The binder covers a surface near the N-terminus of the cell shape determination protein CcmA from the Parcubacteria group. Short β-strands and their connecting loops here offer backbone groups for hydrogen bonding, alongside a patch of hydrophobic side chains.

Target sequence, possibly a single domain of the protein: MFKTDINSGAETLIGPSVHVKGDFKSQGNVQIEGQVTGTIQTSGNLRIGEQAKINANINAANAFVAGVIKGNVLVTERLELSAKAKIDGDINTKILVIAEGAQLNGRCQMSGISIAEVTAKNKKDKALPTAEV

Starting binder: SNNHSKKKTITFTNDLPIPVPVDARLPSGKDMPFIIGSGSTLTMEVEEKDYKVLKRAIKKAEREAKKLAQ

This is the structural model for those sequences.
């Protein structure tokens, strides 16, 4: 699907017959077609395929979901659910895109500003002292 | 405790600049086709009978990937 768009040095693929019970950490793009129980964490993009069954807490920058997730989903930028996606758990993301037919059972929070972004603004540089007086 | 579970933990970190494809048929009957991207770490439980086979498959895949990275 994204062969020409994916850097060969950063792509992770968990095949459809694979069942991981544990933790996965990555800095790159991750595509999961199999089953994962535990945690999934990447600083890059996450794609959950149609046949994937995830029982895990997820932390990613961007995500596209076509499969089933049971657990909490933290996607700091953009989460997109395709028509076959089913999520049972809480979601926190800046941008949520939901295709017709997708199912979401749980709380959803869509922050216009992330906790990290608010914290960065509170650490004001001394180069702007006029704002305080 | 670990002694009672008959489960073992494998941790694999890909320190190479290219993906490492791993494909193993485990004694438990599981197929394990996966690719671990550069800088990624996978930690997972496996059955004790699968541990040595999977660990050897990962080591072999890593060795083959090192050849390609040259």
């Amino acid at each position: 699907m994204f062969k020409t768009d994916i850097n060969s040095g950063a792509e992770t693929l968990i095949g459809p017959s694979v069942h991981v019970k544990g933790d996965f950490k990555s800095q790159g793009n991750v595509q999961i077609e199999g089953q994962v129980t535990g945690t999934i964490q990447t600083s890059g993009n996450l794609r959950i395929g149609e046949q994937a069954k995830i029982n895990a807490n997820i932390n990613a920058a961007n995500a596209f979901v076509a499969g089933v997730i049971k657990g909490n989903v933290l996607v700091t930028e953009r989460l997109e659910l395709s028509a076959k996606a089913k999520i049972d758990g809480d979601i926190n993301t800046k941008i949520l895109v939901i295709a017709e037919g997708a199912q979401l059972n749980g709380r959803c929070q869509m922050s216009g500003i992330s906790i990290a972004e608010v914290t960065a603004k509170n650490k004001k540089d001394k180069a702007l002292p006029t704002a305080e007086v | 405790s670990n002694n009672h579970s008959k489960k073992k933990t494998i941790t694999f970190t890909n320190d190479l600049p290219i993906p490492v494809p791993v494909d193993a048929r485990l004694p438990s009957g599981k197929d394990m086709p996966f690719i671990i991207g550069s800088g990624s770490t996978l930690t997972m439980e496996v059955e004790e009978k699968d541990y040595k086979v999977l660990k050897r498959a990962i080591k072999k895949a890593e060795r083959e990937a090192k050849k390609l990275a040259q």

In the starting complex, the binder's third strand pairs with the backbone of target Leu13 and Gly15, and its fourth with that of target Lys21, Asp23 and Lys25. All structures and binding effects described here come from computation rather than measurement. Each variant is built on and compared with the parent, the best design so far, and its swaps are carried forward only where stated.

## Variant 1: P17A and I35A

Once P17A and I35A are made, the predicted interaction with the target is undermined. Binder Ala35 keeps the backbone hydrogen bond to target Leu13 but loses the isoleucine's packing against it, probably because a methyl group cannot reach as far. Binder loop position 17 has no lasting target contact in either form, though removing its proline may also contribute.

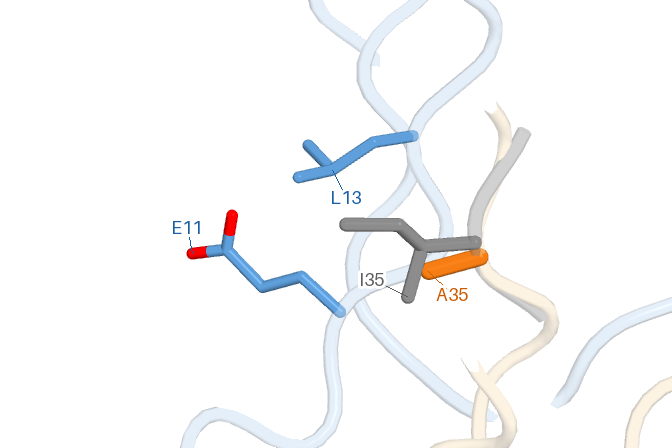
I35A beside target Glu11 and Leu13, with the old side chain in gray, the new one in orange and target residues in blue. Each close-up shows one of several predicted models, with close polar atoms joined by dashes; the discussion ignores those that don't recur across predictions.

## Variant 2: V20I

Of the parent and the V20I variant, the better predicted binder is the parent. Binder Val20, in the second strand, makes no stable target contact, and the variant cannot be placed reliably. Contacts do not explain the loss, although the extra methylene may disturb the binder's own packing.

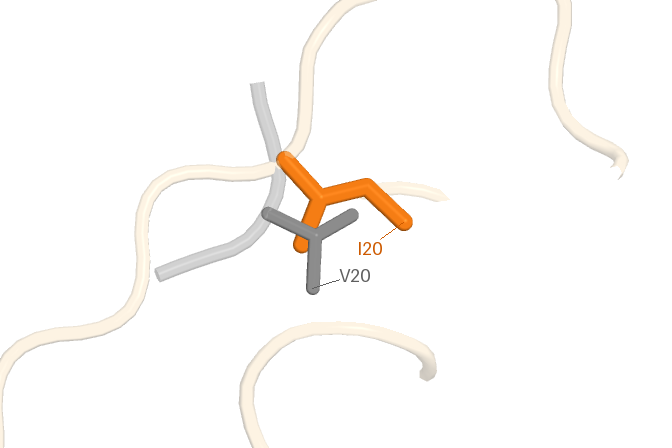
V20I, with no target residue close enough to draw.

## Variant 3: L42R and M44Q

Together, L42R and M44Q seem to hurt modelled binding severely. In the parent's fourth strand, Leu42 rests against target Val20 and Phe24, and Met44 against the same valine. The variant's binding mode is uncertain. Charged or polar groups plausibly suit this hydrophobic patch poorly, but neither swap is tested alone.

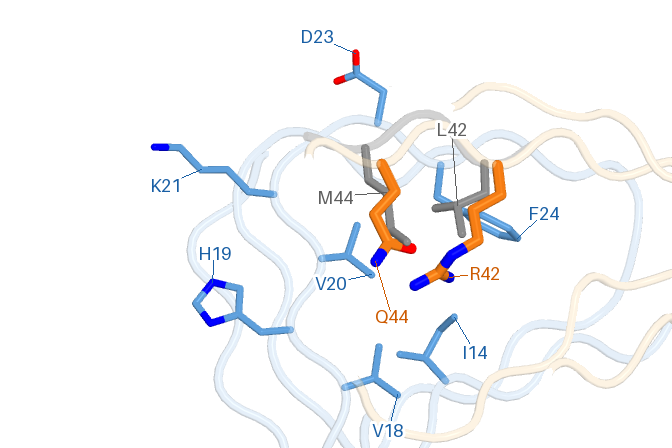
L42R and M44Q laid onto the parent's pose, near target Ile14, Val18, Val20 and Phe24.

## Variant 4: P19E

In the P19E variant, the computed interaction is greatly weakened. Binder Pro19 only grazes target Gly9 and Glu11, yet its replacement leaves no dependable complex. The loop may need proline's rigidity, or the new carboxylate may be repelled by target Glu11.

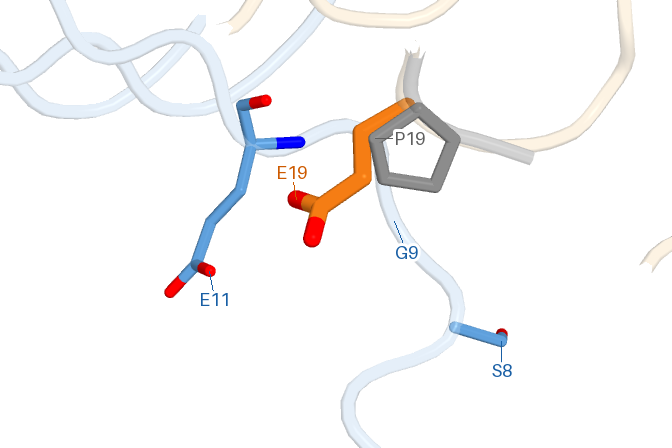
P19E near target Ser8, Gly9 and Glu11.

## Variant 5: S40P

With S40P in place, predicted binding is badly undermined. Binder Ser40 lies against target Phe24 and Ser26 and hydrogen-bonds to the latter, whereas the variant finds no well-defined position. Proline lacks an amide hydrogen and restricts the backbone, so it may distort the fourth strand.

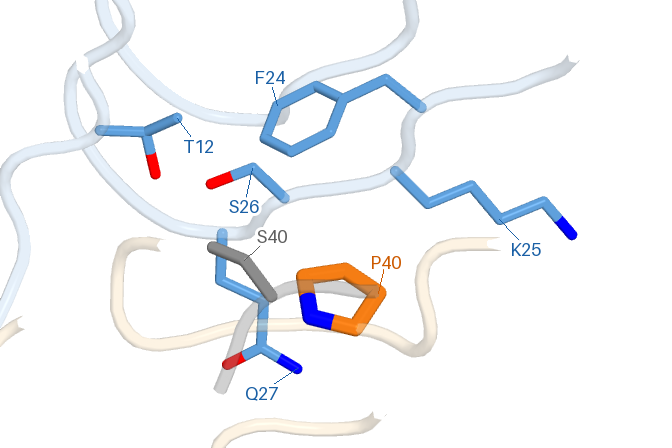
S40P laid onto the parent's pose, near target Phe24, Lys25 and Ser26.

## Variant 6: I35F and E45G

Between the parent and the variant carrying I35F and E45G, the parent is expected to bind far better. Binder Ile35 pairs with and packs against target Leu13, while binder Glu45 pairs with the backbone of target Lys21. The variant's contacts cannot be assigned. A bulky ring could crowd the third strand, and flexible glycine could loosen the fourth.

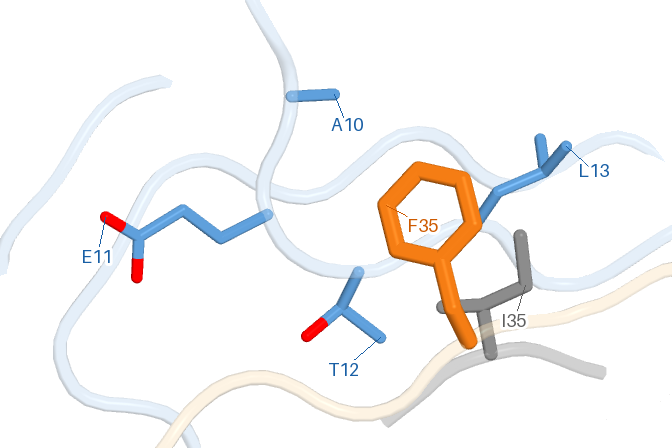
I35F beside target Ala10, Glu11, Thr12 and Leu13.

## Variant 7: E47D

The E47D swap appears to help predicted binding. It shortens a side chain in the binder's fourth strand while keeping its charge. Neither residue engages the target steadily, so contacts leave the gain unexplained. This variant becomes the parent.

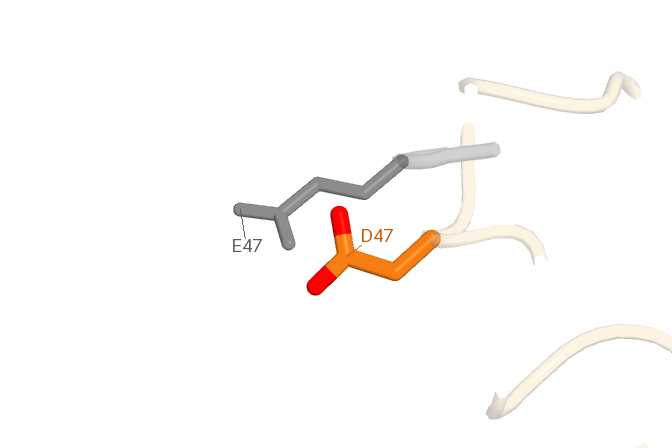
E47D, with no target residue near enough to show.

## Variant 8: P33A and S38T

In the variant with P33A and S38T, the modelled interaction is much weaker. Binder Pro33 forms a backbone hydrogen bond with target Gly15 and leans on target Val18, while binder Ser38 brushes target Glu11 from a loop. No trustworthy arrangement emerges afterwards. Losing the proline ring may cost both shape and packing, though the threonine could share responsibility.

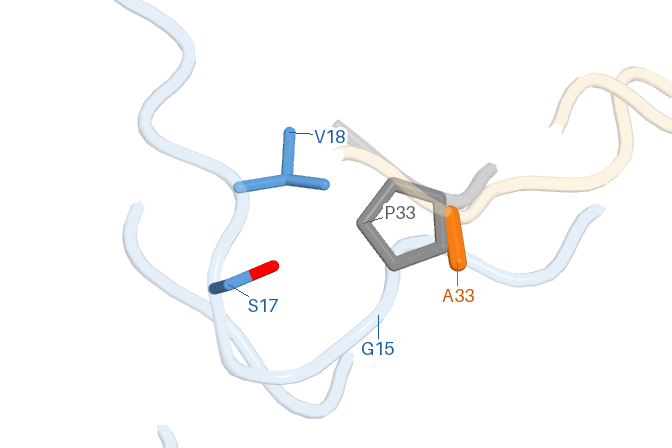
P33A near target Gly15, Ser17 and Val18.

## Variant 9: K7E and V53T

Once K7E and V53T are introduced, the predicted interaction is strengthened. Binder Lys7, in the first strand, has no regular partner on the target, but Glu7 forms a salt bridge with target Lys21. Position 53 in the binder's helix gains no steady contact. Charge complementarity is the likelier explanation, although the swaps are not separated. Both are carried forward.

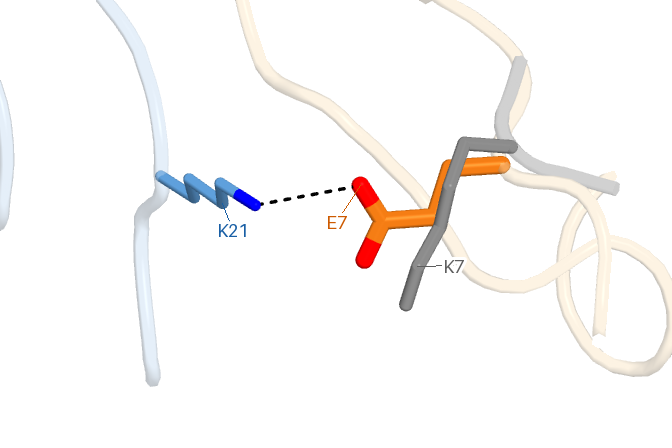
K7E beside target Lys21.

## Variant 10: I36G and L42I

Comparing the parent with the I36G and L42I variant, the computation strongly prefers the parent. Binder Ile36 skims target Glu11, Thr12 and Phe24, and binder Leu42 covers target Val20 and Phe24. The variant's placement is unresolved. Glycine may destabilize the third strand, and β-branched isoleucine may fit the patch less well than leucine.

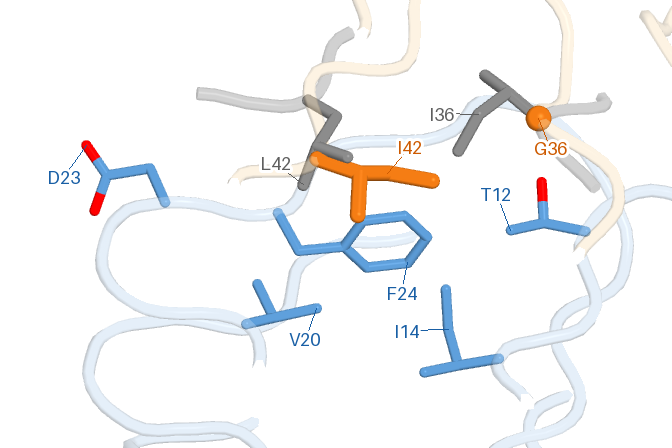
L42I and I36G near target Thr12, Ile14, Val20 and Phe24.

## Variant 11: D31E and G37P

Combining D31E and G37P seems very damaging to predicted binding. In the parent, hydrogen bonds involving the backbone link binder Asp31 to target Ser17 and binder Gly37 to target Thr12. Their fate is unclear because the variant cannot be positioned with confidence. Proline may forbid a loop conformation that glycine allows, and the longer acid may also matter.

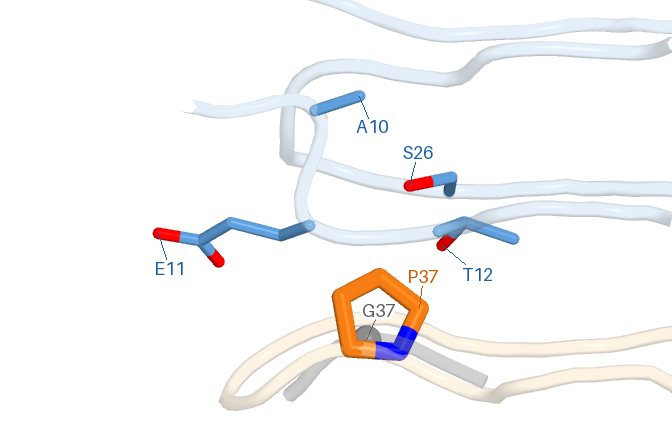
G37P near target Ala10, Glu11, Thr12 and Ser26.

## Variant 12: D15N and L54F

In the variant with D15N and L54F, the computed interaction is roughly preserved. Neither binder loop position 15 nor helix position 54 holds a target contact before or after, consistent with the lack of a clear effect. The parent is retained.

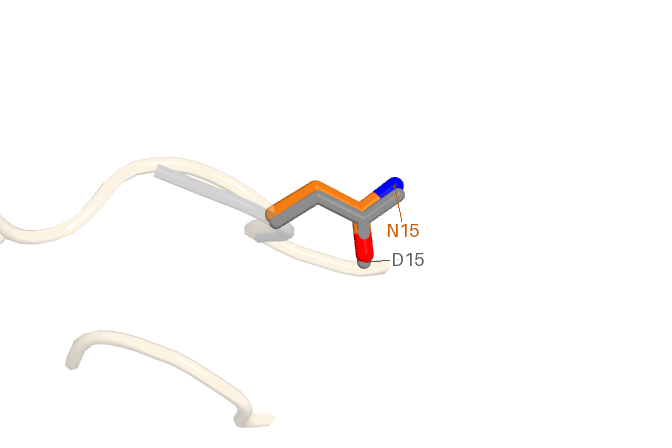
D15N, with no target residue within drawing range.

## Variant 13: E7K and L42F

After E7K and L42F, predicted binding falls sharply. The first swap removes the binder carboxylate that pairs with target Lys21, and the second puts a larger, rigid ring where leucine meets target Val20 and Phe24. No reliable complex results. Repulsion, crowding or both could be responsible.

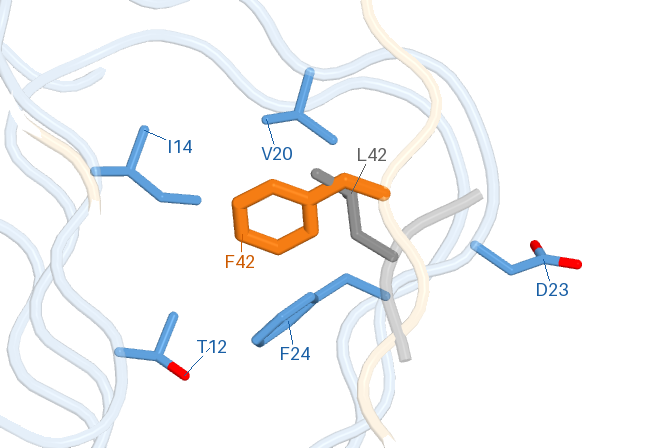
L42F near target Ile14, Val20 and Phe24.

## Variant 14: F12I

Of the parent and the F12I variant, the parent is by far the better predicted binder. Position 12, in the binder's first strand, has no persistent target contact with either side chain, so the interface offers no explanation. The aromatic ring may instead support the binder's fold.

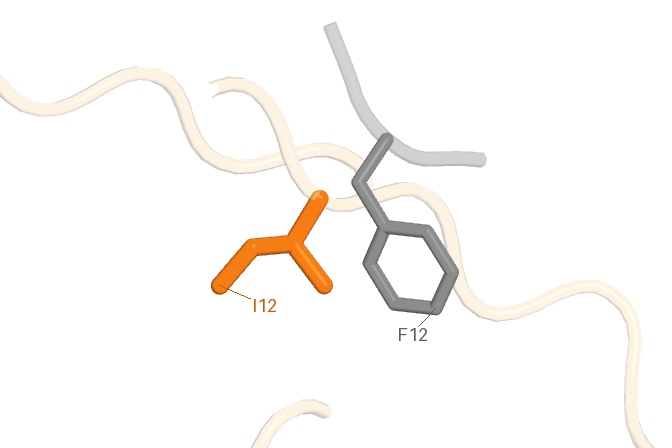
F12I, with no target residue close enough to appear.

## Variant 15: M32F and I36F

The M32F and I36F pair seems to help modelled binding. Binder Phe32 takes over methionine's packing against target Val18, while binder Phe36 lightly touches target Glu11 and Thr12 but no longer Phe24. Nearby, binder Pro33 gains packing against target Gly15, and binder Phe34 against target Val18 and Phe24, although binder Ser40 loses its hydrogen bond to target Ser26. The swaps may jointly seat the third strand more snugly, and both pass into the parent.

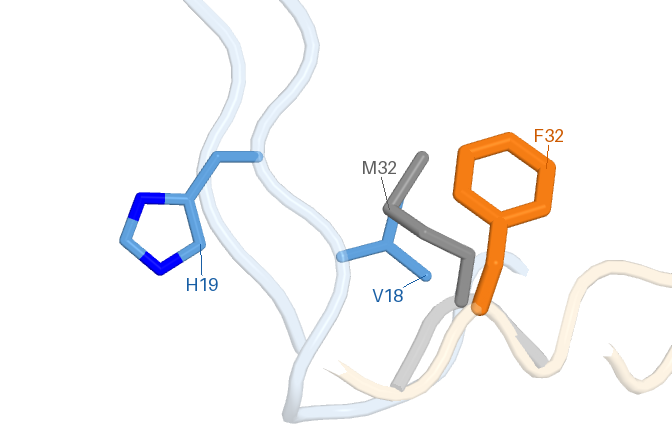
M32F beside target Val18 and His19.

## Variant 16: E7Q and S40L

In the variant with E7Q and S40L, the predicted interaction is weakened. Neutral binder Gln7 loses the salt bridge to target Lys21, and binder Leu40 keeps contact with target Phe24 but trades Ser26 for Thr12. Binder Asp31 also loses its hydrogen bond to target Ser17, and binder Pro33 and Phe34 stop packing against target Gly15 and Val18, respectively. The missing charge, a shift forced by the bulkier leucine, or both may account for the decline.

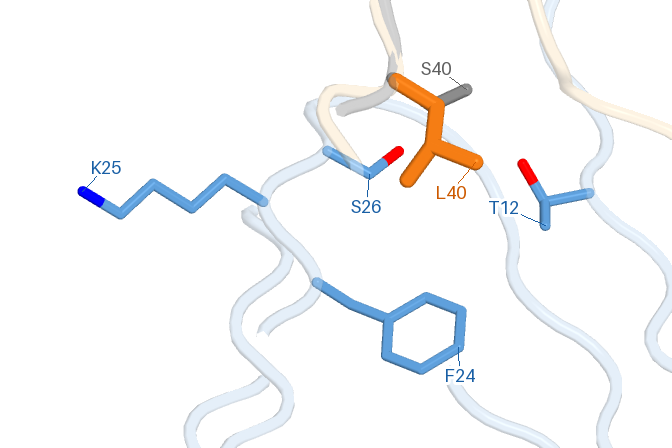
S40L near target Thr12, Phe24, Lys25 and Ser26.

## The final design and the target's preferences

The best design is variant 15, which carries K7E, M32F, I36F, E47D and V53T and is predicted to bind far better than the starting design.

Final binder: SNNHSKEKTITFTNDLPIPVPVDARLPSGKDFPFIFGSGSTLTMEVDEKDYKTLKRAIKKAEREAKKLAQ

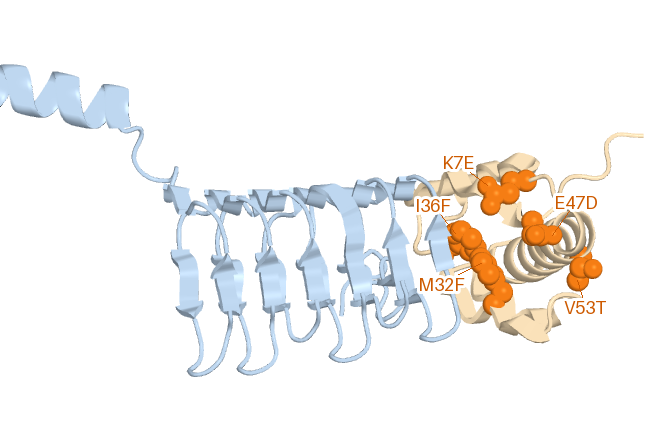
The final complex, with the target in pale blue, the binder in pale orange and side chains that differ from the start as orange spheres.

The predictions favor a binder that pairs its backbone with the target's through Pro33 and Ile35 in one strand and Thr41, Thr43 and Glu45 in another. Hydrophobic side chains complete the fit: binder Phe32 and Phe34 cover target Val18, with Phe34 also reaching target Ile14 and Phe24. Binder Ile35 meets target Leu13, and binder Leu42 and Met44 cover target Val20. Acidic binder residues at positions 7 and 45 complement target Lys21, and a small serine at binder position 40 fits against target Phe24 and Ser26.

Single swaps argue against proline at binder position 40 and for keeping binder Phe12, Pro19, Val20 and Asp47, despite their limited or absent target contact. Paired swaps suggest, less conclusively, avoiding glycine in the pairing strands, proline in place of binder Gly37, loss of the charge at binder Glu7, and replacement of binder Pro33, Ile35 or Leu42, even by other nonpolar residues.